# Designing a minibinder for a Verrucomicrobiota aspartyl protease

The target is an aspartyl protease from Verrucomicrobiota, possibly a single domain of it.

Target sequence: MNTDKDSAAKPQPERGHSCPQQRASDPMTTRIRVQNWLDAELIAVGSRKEKPRAVEIDALVDTGAVKFYLKSSVIRQLGLRPIGEIKSRTMSDRAEMRKVFSPVSLEIQGRTGRFDVVEVPDSIPNIVGQIPLEDMDWVVDCRNQKLIPNPEHKHGELSDEF

Starting minibinder: QDIMKELVKLIVRLAPKTDPSDLRDRFKELLDSGEFQEIIKQFGGSFSPNQIRAWFWAIFEEILDSMKDR

Computed backbone of the complex, before any changes:
């Protein structure tokens, strides 16, 4: 077994320590493409003719957040429909209720996944939290302020380079 | 593959035979149908029935909107 020497890429992945606490002047953001998942499914089965509602926007990468969050205005633009509410953790000890909307296809740097959307007010940025990042197997490279493929995965997830 | 695709398949299969003005009543029938109850049984260990109904409702409303163009 060749111990991979070109990278000590296994520093302890510290929960909540992906990047230094983001500063307002230099937050880590990434370009994302978000598509109404149901629109695409209905096209595939012949029930919808119009192209899927979609946006290409910036989102904050925040491993301290759990889910995928979109501004109310973006949710409206995508035509997402409410599906419930969720008690989510807050910085305090109280659960906060936020509306949850029907899922989107989220694409980041060529990888995709399907996620329900948690609504935030327009004053709060769109946020890609830990669940989407882990589902897509992205790792935050704090030194270079970018998302990189998880170097610890041996096969399919690392083949994007080849 | 997953519950969402099963819900889409169910609703899409039934929607072409429905007058858009009757879809509200049809939705109630679908909720009581054996087909929907089988979806609840198949996926209820992973998702609560209320979550499944909420997804079903969202898919149904979207299909209703797309049928109004007809």
């Amino acid at each position: 077994m060749n111990t991979d020497k070109d990278s000590a890429a296994k520093p302890q992945p510290e929960r909540g320590h992906s990047c230094p606490q983001q500063r307002a002047s230099d937050p880590m953001t990434t370009r994302i493409r978000v598509q109404n998942w149901l629109d695409a499914e209905l096209i595939a089965v012949g029930s919808r003719k119009e192209k899927p509602r979609a946006v290409e926007i910036d989102a904050l990468v925040d491993t301290g957040a759990v889910k995928f969050y979109l501004k109310s205005s973006v949710i409206r633009q995508l035509g997402l429909r409410p599906i419930g509410e969720i008690k989510s953790r807050t910085m305090s000890d109280r659960a906060e209720m936020r509306k949850v909307f029907s899922p989107v296809s989220l694409e980041i740097q060529g990888r995709t996944g399907r996620f329900d959307v948690v609504e935030v007010p327009d004053s709060i940025p769109n946020i890609v939290g830990q669940i989407p990042l882990e589902d897509m197997d992205w790792v935050v490279d704090c030194r270079n302020q970018k998302l990189i493929p998880n170097p610890e995965h041996k096969h399919g997830e690392l083949s994007d380079e080849f | 593959q997953d519950i969402m695709k099963e819900l889409v398949k169910l609703i899409v299969r039934l929607a072409p035979k429905t007058d858009p003005s009757d879809l509200r009543d049809r939705f109630k029938e679908l909720l009581d149908s054996g087909e929907f109850q089988e979806i609840i049984k198949q996926f209820g260990g992973s998702f609560s029935p209320n979550q499944i109904r909420a997804w079903f409702w969202a898919i149904f409303e979207e299909i209703l909107d797309s049928m109004k163009d007809r």

Every structure and outcome here is a computational prediction, with no binding measured in the lab.

## The binder helices facing target W37 and L38

What happens when the starting design, our first reference, receives K5W, I59V and R70W? It scores far below the reference, and the model cannot place it reliably. In the reference, K5 on helix 1 lies against target W37 and E41, I59 on helix 4 meets target L38, and the terminal R70 sits near the similarly charged target K49. The edits remove positive charge, add bulky rings and shorten a hydrophobic side chain, but without a dependable pose the cause stays open.

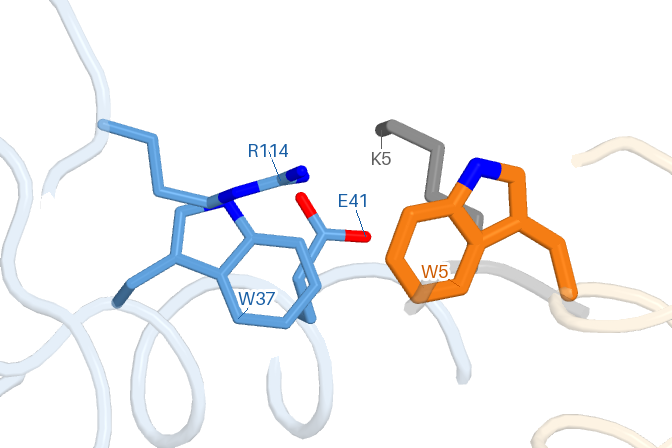
K5W laid onto the earlier pose near target W37, E41 and R114, with the old side chain gray, the new one orange and target residues blue. These views use one predicted model apiece and draw its polar contacts as dashes; the discussion ignores those that don't recur across predictions.

How does helix 1 respond to V8Y and V12L? The pair is predicted to be very harmful, leaving no trustworthy binding pose. The original valines rest on target W37 and V45, respectively. Both replacements are larger, so together they may crowd the helix away from this surface.

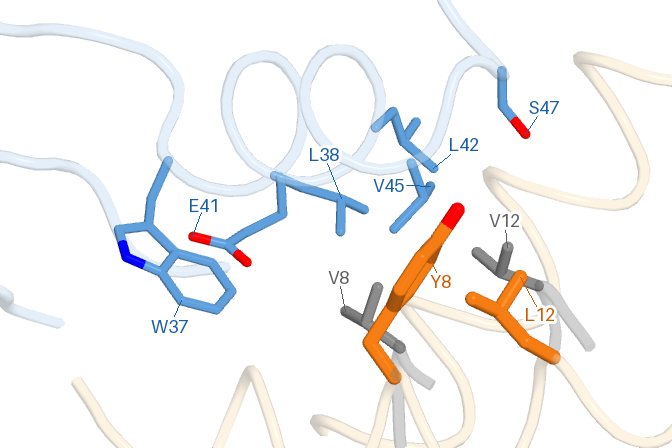
V8Y and V12L beside target W37, L38, E41 and V45.

What about I59K, D65N, D69Q and R70E, all toward the C terminus? The predicted effect is strongly negative, and the binder's position again becomes uncertain. I59K puts a charge where a hydrocarbon meets target L38, while D65N removes the charge that pairs with target R81. Either could be costly, though neither can be separated from the edits at D69, which has no stable contact, and R70.

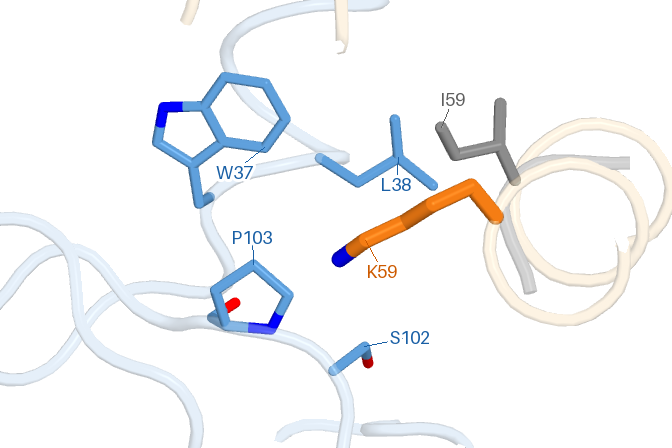
I59K laid onto the earlier pose, near target W37, L38 and P103.

## Around target R81 and R114

Where do A54L and E62Y take helix 4? The design ranks worse than the reference. Y62 keeps the glutamate's contacts with target L38, L42 and R81 and hydrogen bonds to target D39, but gives up the salt bridges to target R53 and R81. L54 only grazes target I83, where alanine sits snugly, and binder A58 loses target R81. The looser fit may outweigh the new hydrogen bonding.

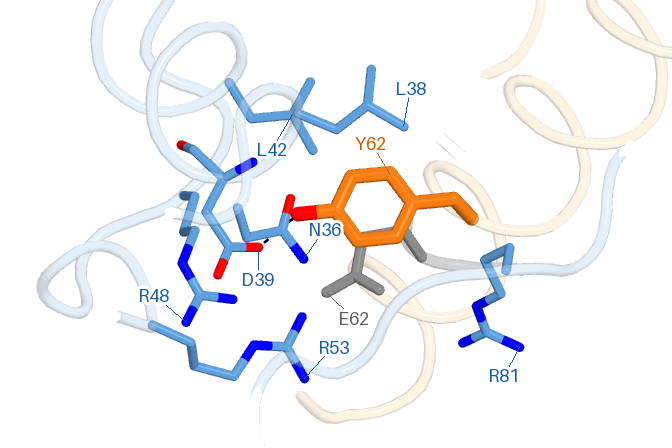
E62Y among target L38, D39, L42, R53 and R81.

How does a design with M4F, K5A, A54S and E62P fare? It ranks far worse, with no convincing placement on the target. All the edits touch the interface, including M4, which nestles among target W37, P103 and R114. Proline is a plausible suspect because it lacks the backbone NH that helix 4 needs at position 62, but the other edits could contribute.

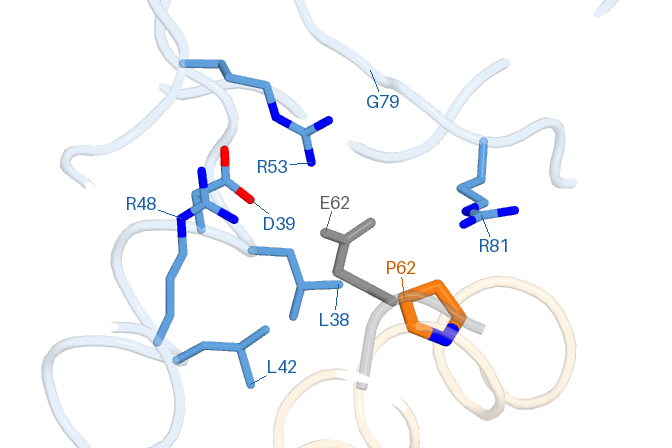
E62P near target L38, L42, R53 and R81.

What is the effect of Q1D with E61V? The pair is predicted to be harmful. Position 1 has no lasting target contact as either residue. V61 still touches target R81 but cannot form glutamate's salt bridge, which is the most visible loss.

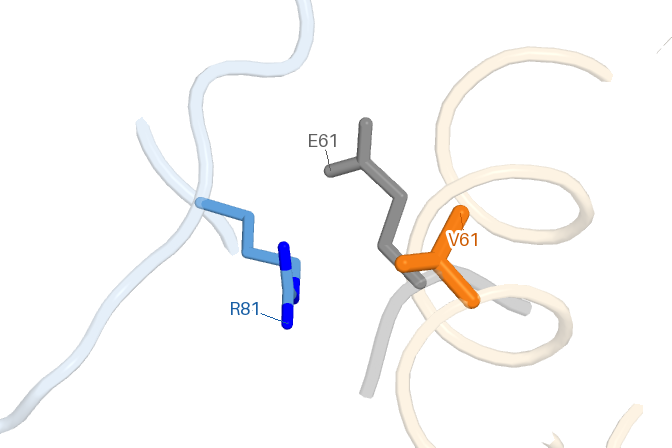
E61V next to target R81.

And D2W together with D65N? This design scores far below the reference, and its pose is unresolved. In the reference, D2 pairs with target R114 and D65 with target R81. Neither replacement is charged, so the binder may be losing electrostatic anchors at both ends of its chain at once.

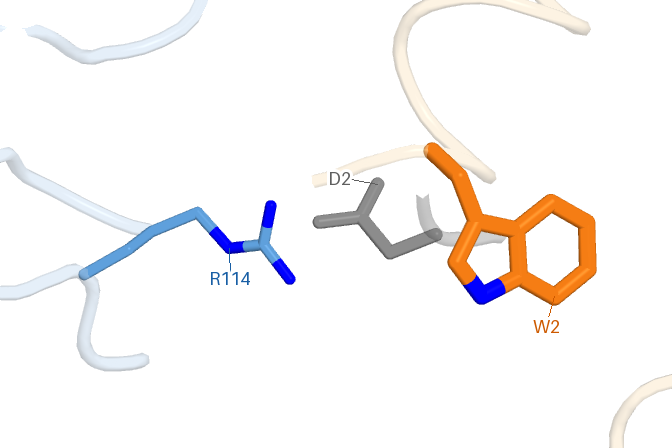
D2W laid onto the earlier pose beside target R114.

What do D2E and E61Y do at these same arginines? The modelled interface deteriorates. E2 keeps its charge yet hardly contacts target R114, suggesting that side-chain length matters here. Y61 leans on target R81 without a salt bridge, so both edits give up an ion pair.

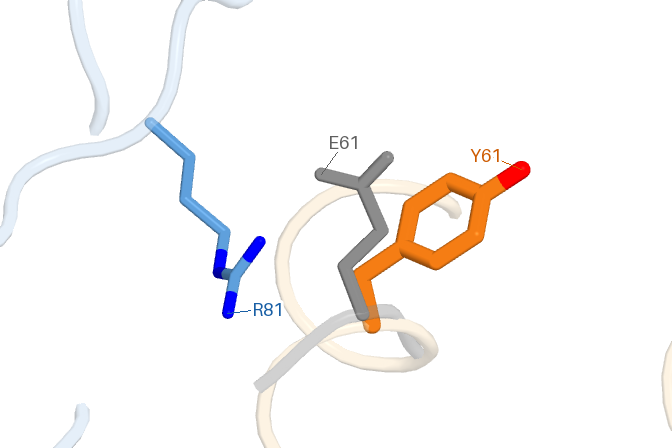
E61Y alongside target R81.

## Target helix 37–45 and the loop after it

How do V8I and R70Y compare with the start? They are predicted to be helpful, and this design becomes the reference. I8 keeps valine's contact with target W37 and extends to target L38 and E41. Y70 lies against target K49, replacing an arginine whose charge would repel it. Fuller packing and reduced repulsion are both plausible reasons.

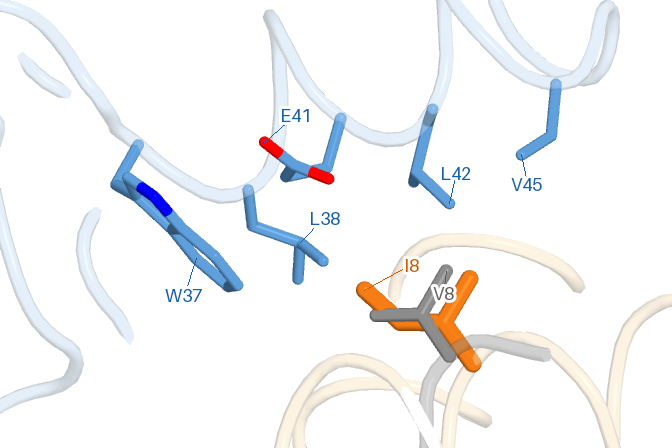
V8I with target W37, L38, E41, L42 and V45.

What follows from A58V, E61A, E62D and Y70Q? The set is predicted to be roughly harmless, but with no clear gain the reference stays. V58 and A61 both touch target R81, which E61 only brushes in this reference. The shorter D62 keeps the salt bridge to target R81 but loses those to R48 and R53, and Q70 scarcely meets target K49. Target V45 trades binder V12 for I8. Glutamate's longer reach at 62 appears dispensable in this combination.

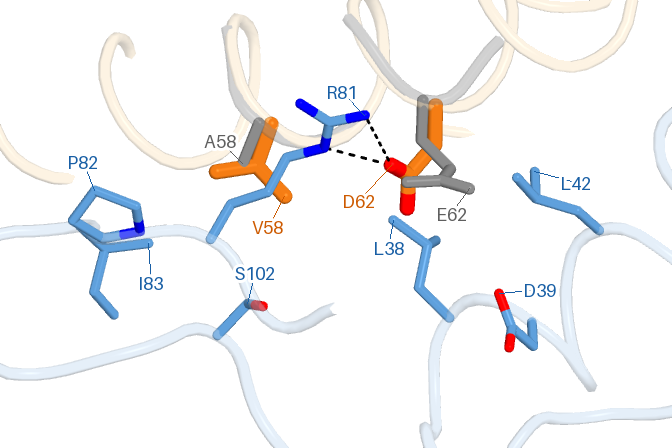
E62D and A58V near target L38, D39, R81 and I83.

How does the pair E61K and S66N rank? It ranks worse. K61 presses against target R81, bringing positive charges together. N66 swaps serine's hydrogen bond to the target S47 backbone for packing and hydrogen bonding with target R48. Meanwhile, binder E62 loses its salt bridge to that arginine, and V12 loses target V45. The new contacts apparently do not repay these costs.

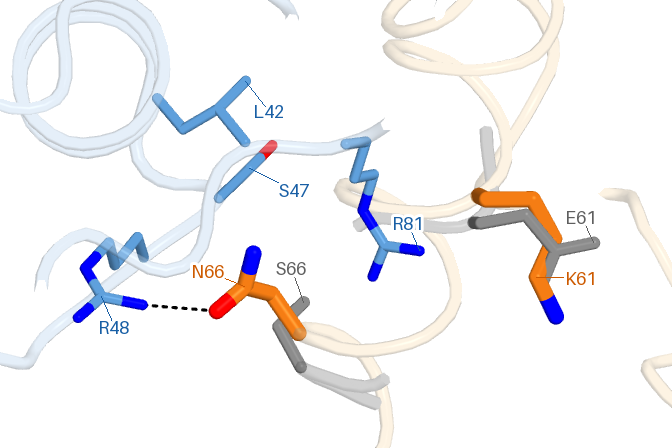
S66N and E61K with target S47, R48 and R81.

What comes of combining L31A, E62S, S66A and Y70Q? The modelled interface improves, and all these edits carry forward into a new reference. S62 touches only target L38, giving up glutamate's salt bridges but also escaping the like charge of target D39. A66 rests on target R48 in place of the hydrogen bond to S47. Neither A31, on helix 2, nor Q70 holds a steady contact.

Elsewhere, binder M4 gains target L38, I8 gains target V45, and D65 pairs with target R53. Smaller side chains may let the helices settle more closely, although no single edit can take the credit.

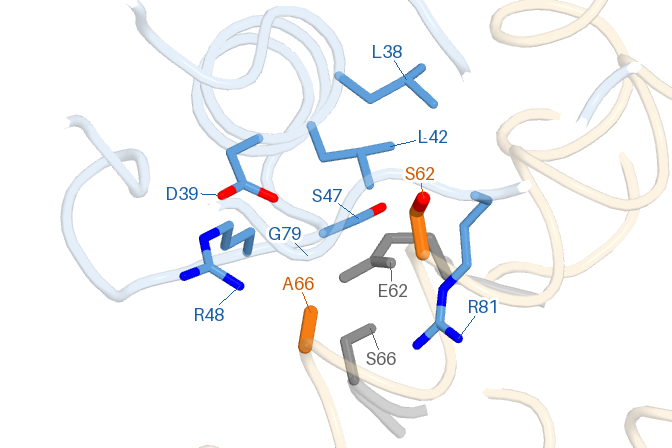
E62S and S66A near target L38, D39, S47, R48 and R81.

## Helix 4 from target I83 to R48

What do A54R and I59L change? The design ranks far worse. R54 and L59 still contact target I83 and L38, respectively, but the recently gained contacts of binder M4, I8 and D65 disappear. A hydrogen bond from S62 to target R81 and contact between Q70 and target K49 do not compensate. A longer side chain at 54 or different branching at 59 may shift the whole binder.

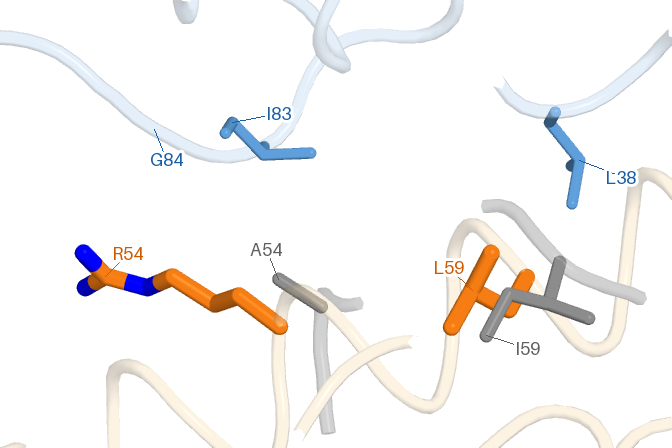
A54R and I59L beside target L38, I83 and G84.

How does the interface take V12L, A54L and A66I? The predicted effect is heavily negative. Each larger side chain keeps its target partner: V45, I83 and R48, respectively. Yet the same contacts of binder M4, I8 and D65 vanish, and S62 again bonds to target R81. The recurring pattern suggests that added bulk props the binder in a less favorable position.

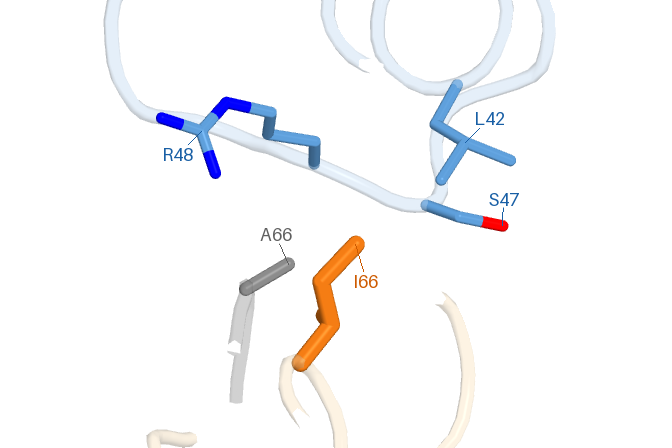
A66I near target L42, S47 and R48.

What is the result of E6D with W55Y? The design scores above the reference and replaces it. Position 6 makes no consistent target contact before or after. Y55 preserves tryptophan's packing against target I83, and its hydroxyl adds a hydrogen bond to target D116. That makes tyrosine the likelier contributor, although E6D could act indirectly.

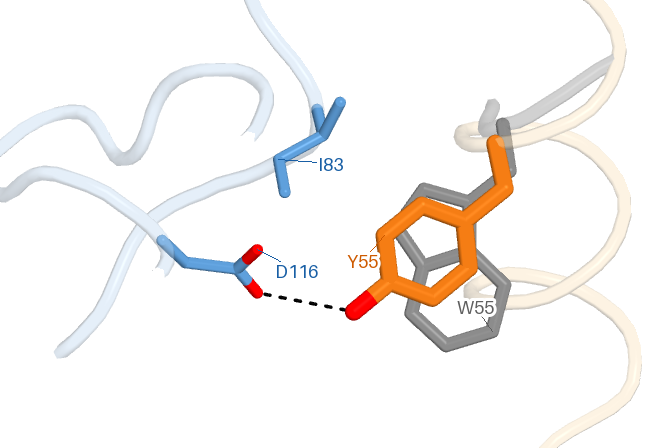
W55Y with target I83 and D116.

## Target W37, I83 and E50

How do D2T, M4L, A58T and A66I perform together? They are predicted to be strongly harmful. T2 cannot form the salt bridge to target R114. L4 retains target W37 and R114 but loses methionine's reach to L38 and P103. T58 presses on target R81 and I83, which alanine only skims, and I66 adds target S47 to its R48 contact. Binder I8 gains target L38 and S62 bonds to target R81, but D65 loses target R53. Weaker anchoring at the N terminus and crowding along helix 4 could both matter.

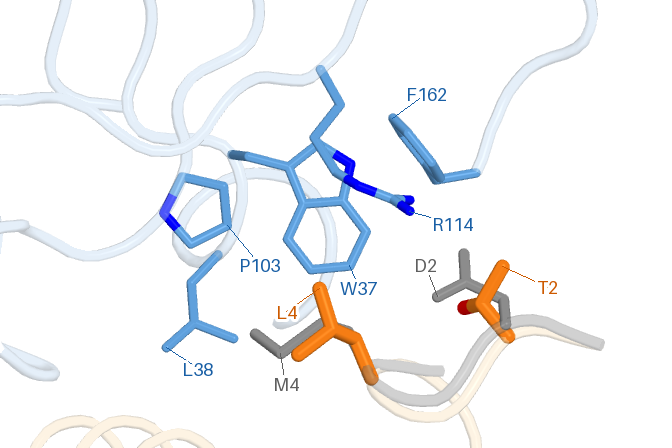
M4L and D2T near target W37, L38, P103 and R114.

What happens with M4W, D65Y and D69R? The predicted effect is positive, making this the new reference. W4 spans target W37, L38 and P103 and reaches I83, while letting go of R114. Y65 lies against target R53 in place of aspartate's salt bridges to R53 and R81. R69 forms a salt bridge with target E50, which D69 hardly touches and would tend to repel.

The gain comes despite losing Y55's hydrogen bond to target D116 and I59's contact with target L38. Broad aromatic packing and a better charge match probably offset those losses, though their shares are unknown.

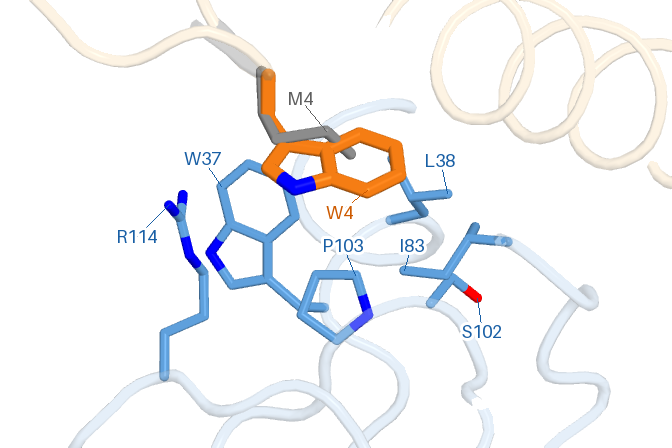
M4W among target W37, L38, I83, P103 and R114.

How does the reference respond to A54V and R69F? The modelled interface deteriorates sharply. V54 still meets target I83, but F69 loses the salt bridge to target E50 and nearly all contact with it. Binder I8 moves from target V45 to W37, and A58 loses target R81. New polar links, from K5 to target E41 and from Q70 to the target S47 backbone, do not rescue it. The lost ion pair and the extra bulk at 54 are both candidates.

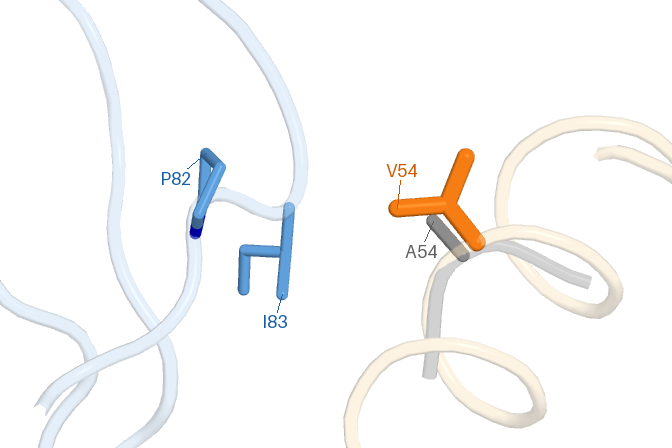
A54V beside target P82 and I83.

What about A54L paired with A58E? The design scores far below the reference. E58 adds a salt bridge to its packing on target R81, but L54 no longer holds target I83. Binder W4 also loses target L38, while I8 picks up target W37 and I59 regains L38. Replacing both alanines may displace helix 4 enough to outweigh an attractive charge pair.

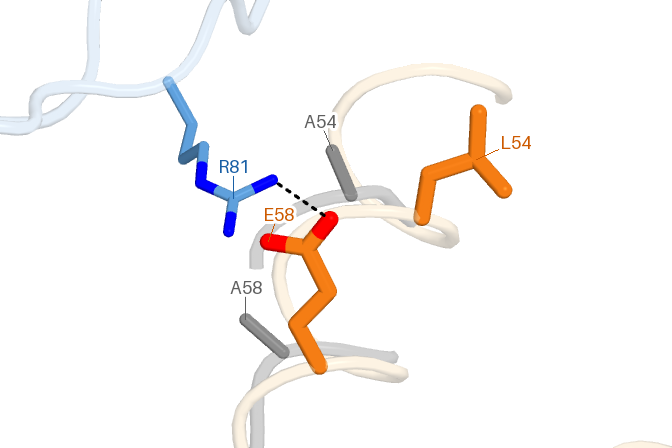
A58E and A54L with target R81, the old binder laid onto the new pose.

## What this target wants from a binder

The best design is the reference that gained M4W, D65Y and D69R, and it ranks far better than the start, with a confidently predicted interface. It also carries E6D, V8I, L31A, W55Y, E62S, S66A and R70Q.

Its sequence: QDIWKDLIKLIVRLAPKTDPSDLRDRFKELADSGEFQEIIKQFGGSFSPNQIRAYFWAIFESILYAMKRQ

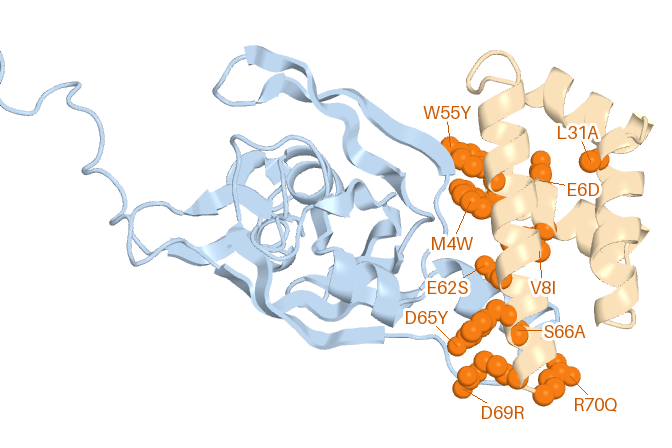
The final complex, with the target pale blue, the binder pale orange and side chains that differ from the start shown as orange spheres.

At the binder's N-terminal end, the predictions favor aspartate at 2 for target R114 and a broad hydrophobic side chain at 4, where tryptophan covers target W37, L38, I83 and P103. K5 also rests on target W37, while the moderately sized I8 and V12 cover target V45.

Along helix 4, they favor small residues at 54, 58, 62 and 66, tyrosine at 55 against target I83, and isoleucine at 59. The unedited I63 covers target L42. Toward the C terminus, the favored design pairs E61 with target R81, lays Y65 against target R53, matches R69 to target E50, and places a neutral Q70 by target K49.

The predictions argue against replacing D2, A54 or I59, and against leucine at 12, proline at 62 or isoleucine at 66. Every design with such an edit ranks worse, though always alongside other edits, so these are patterns rather than isolated effects. Overall, the models favor a close fit of both helices, even at the cost of an individual salt bridge or hydrogen bond.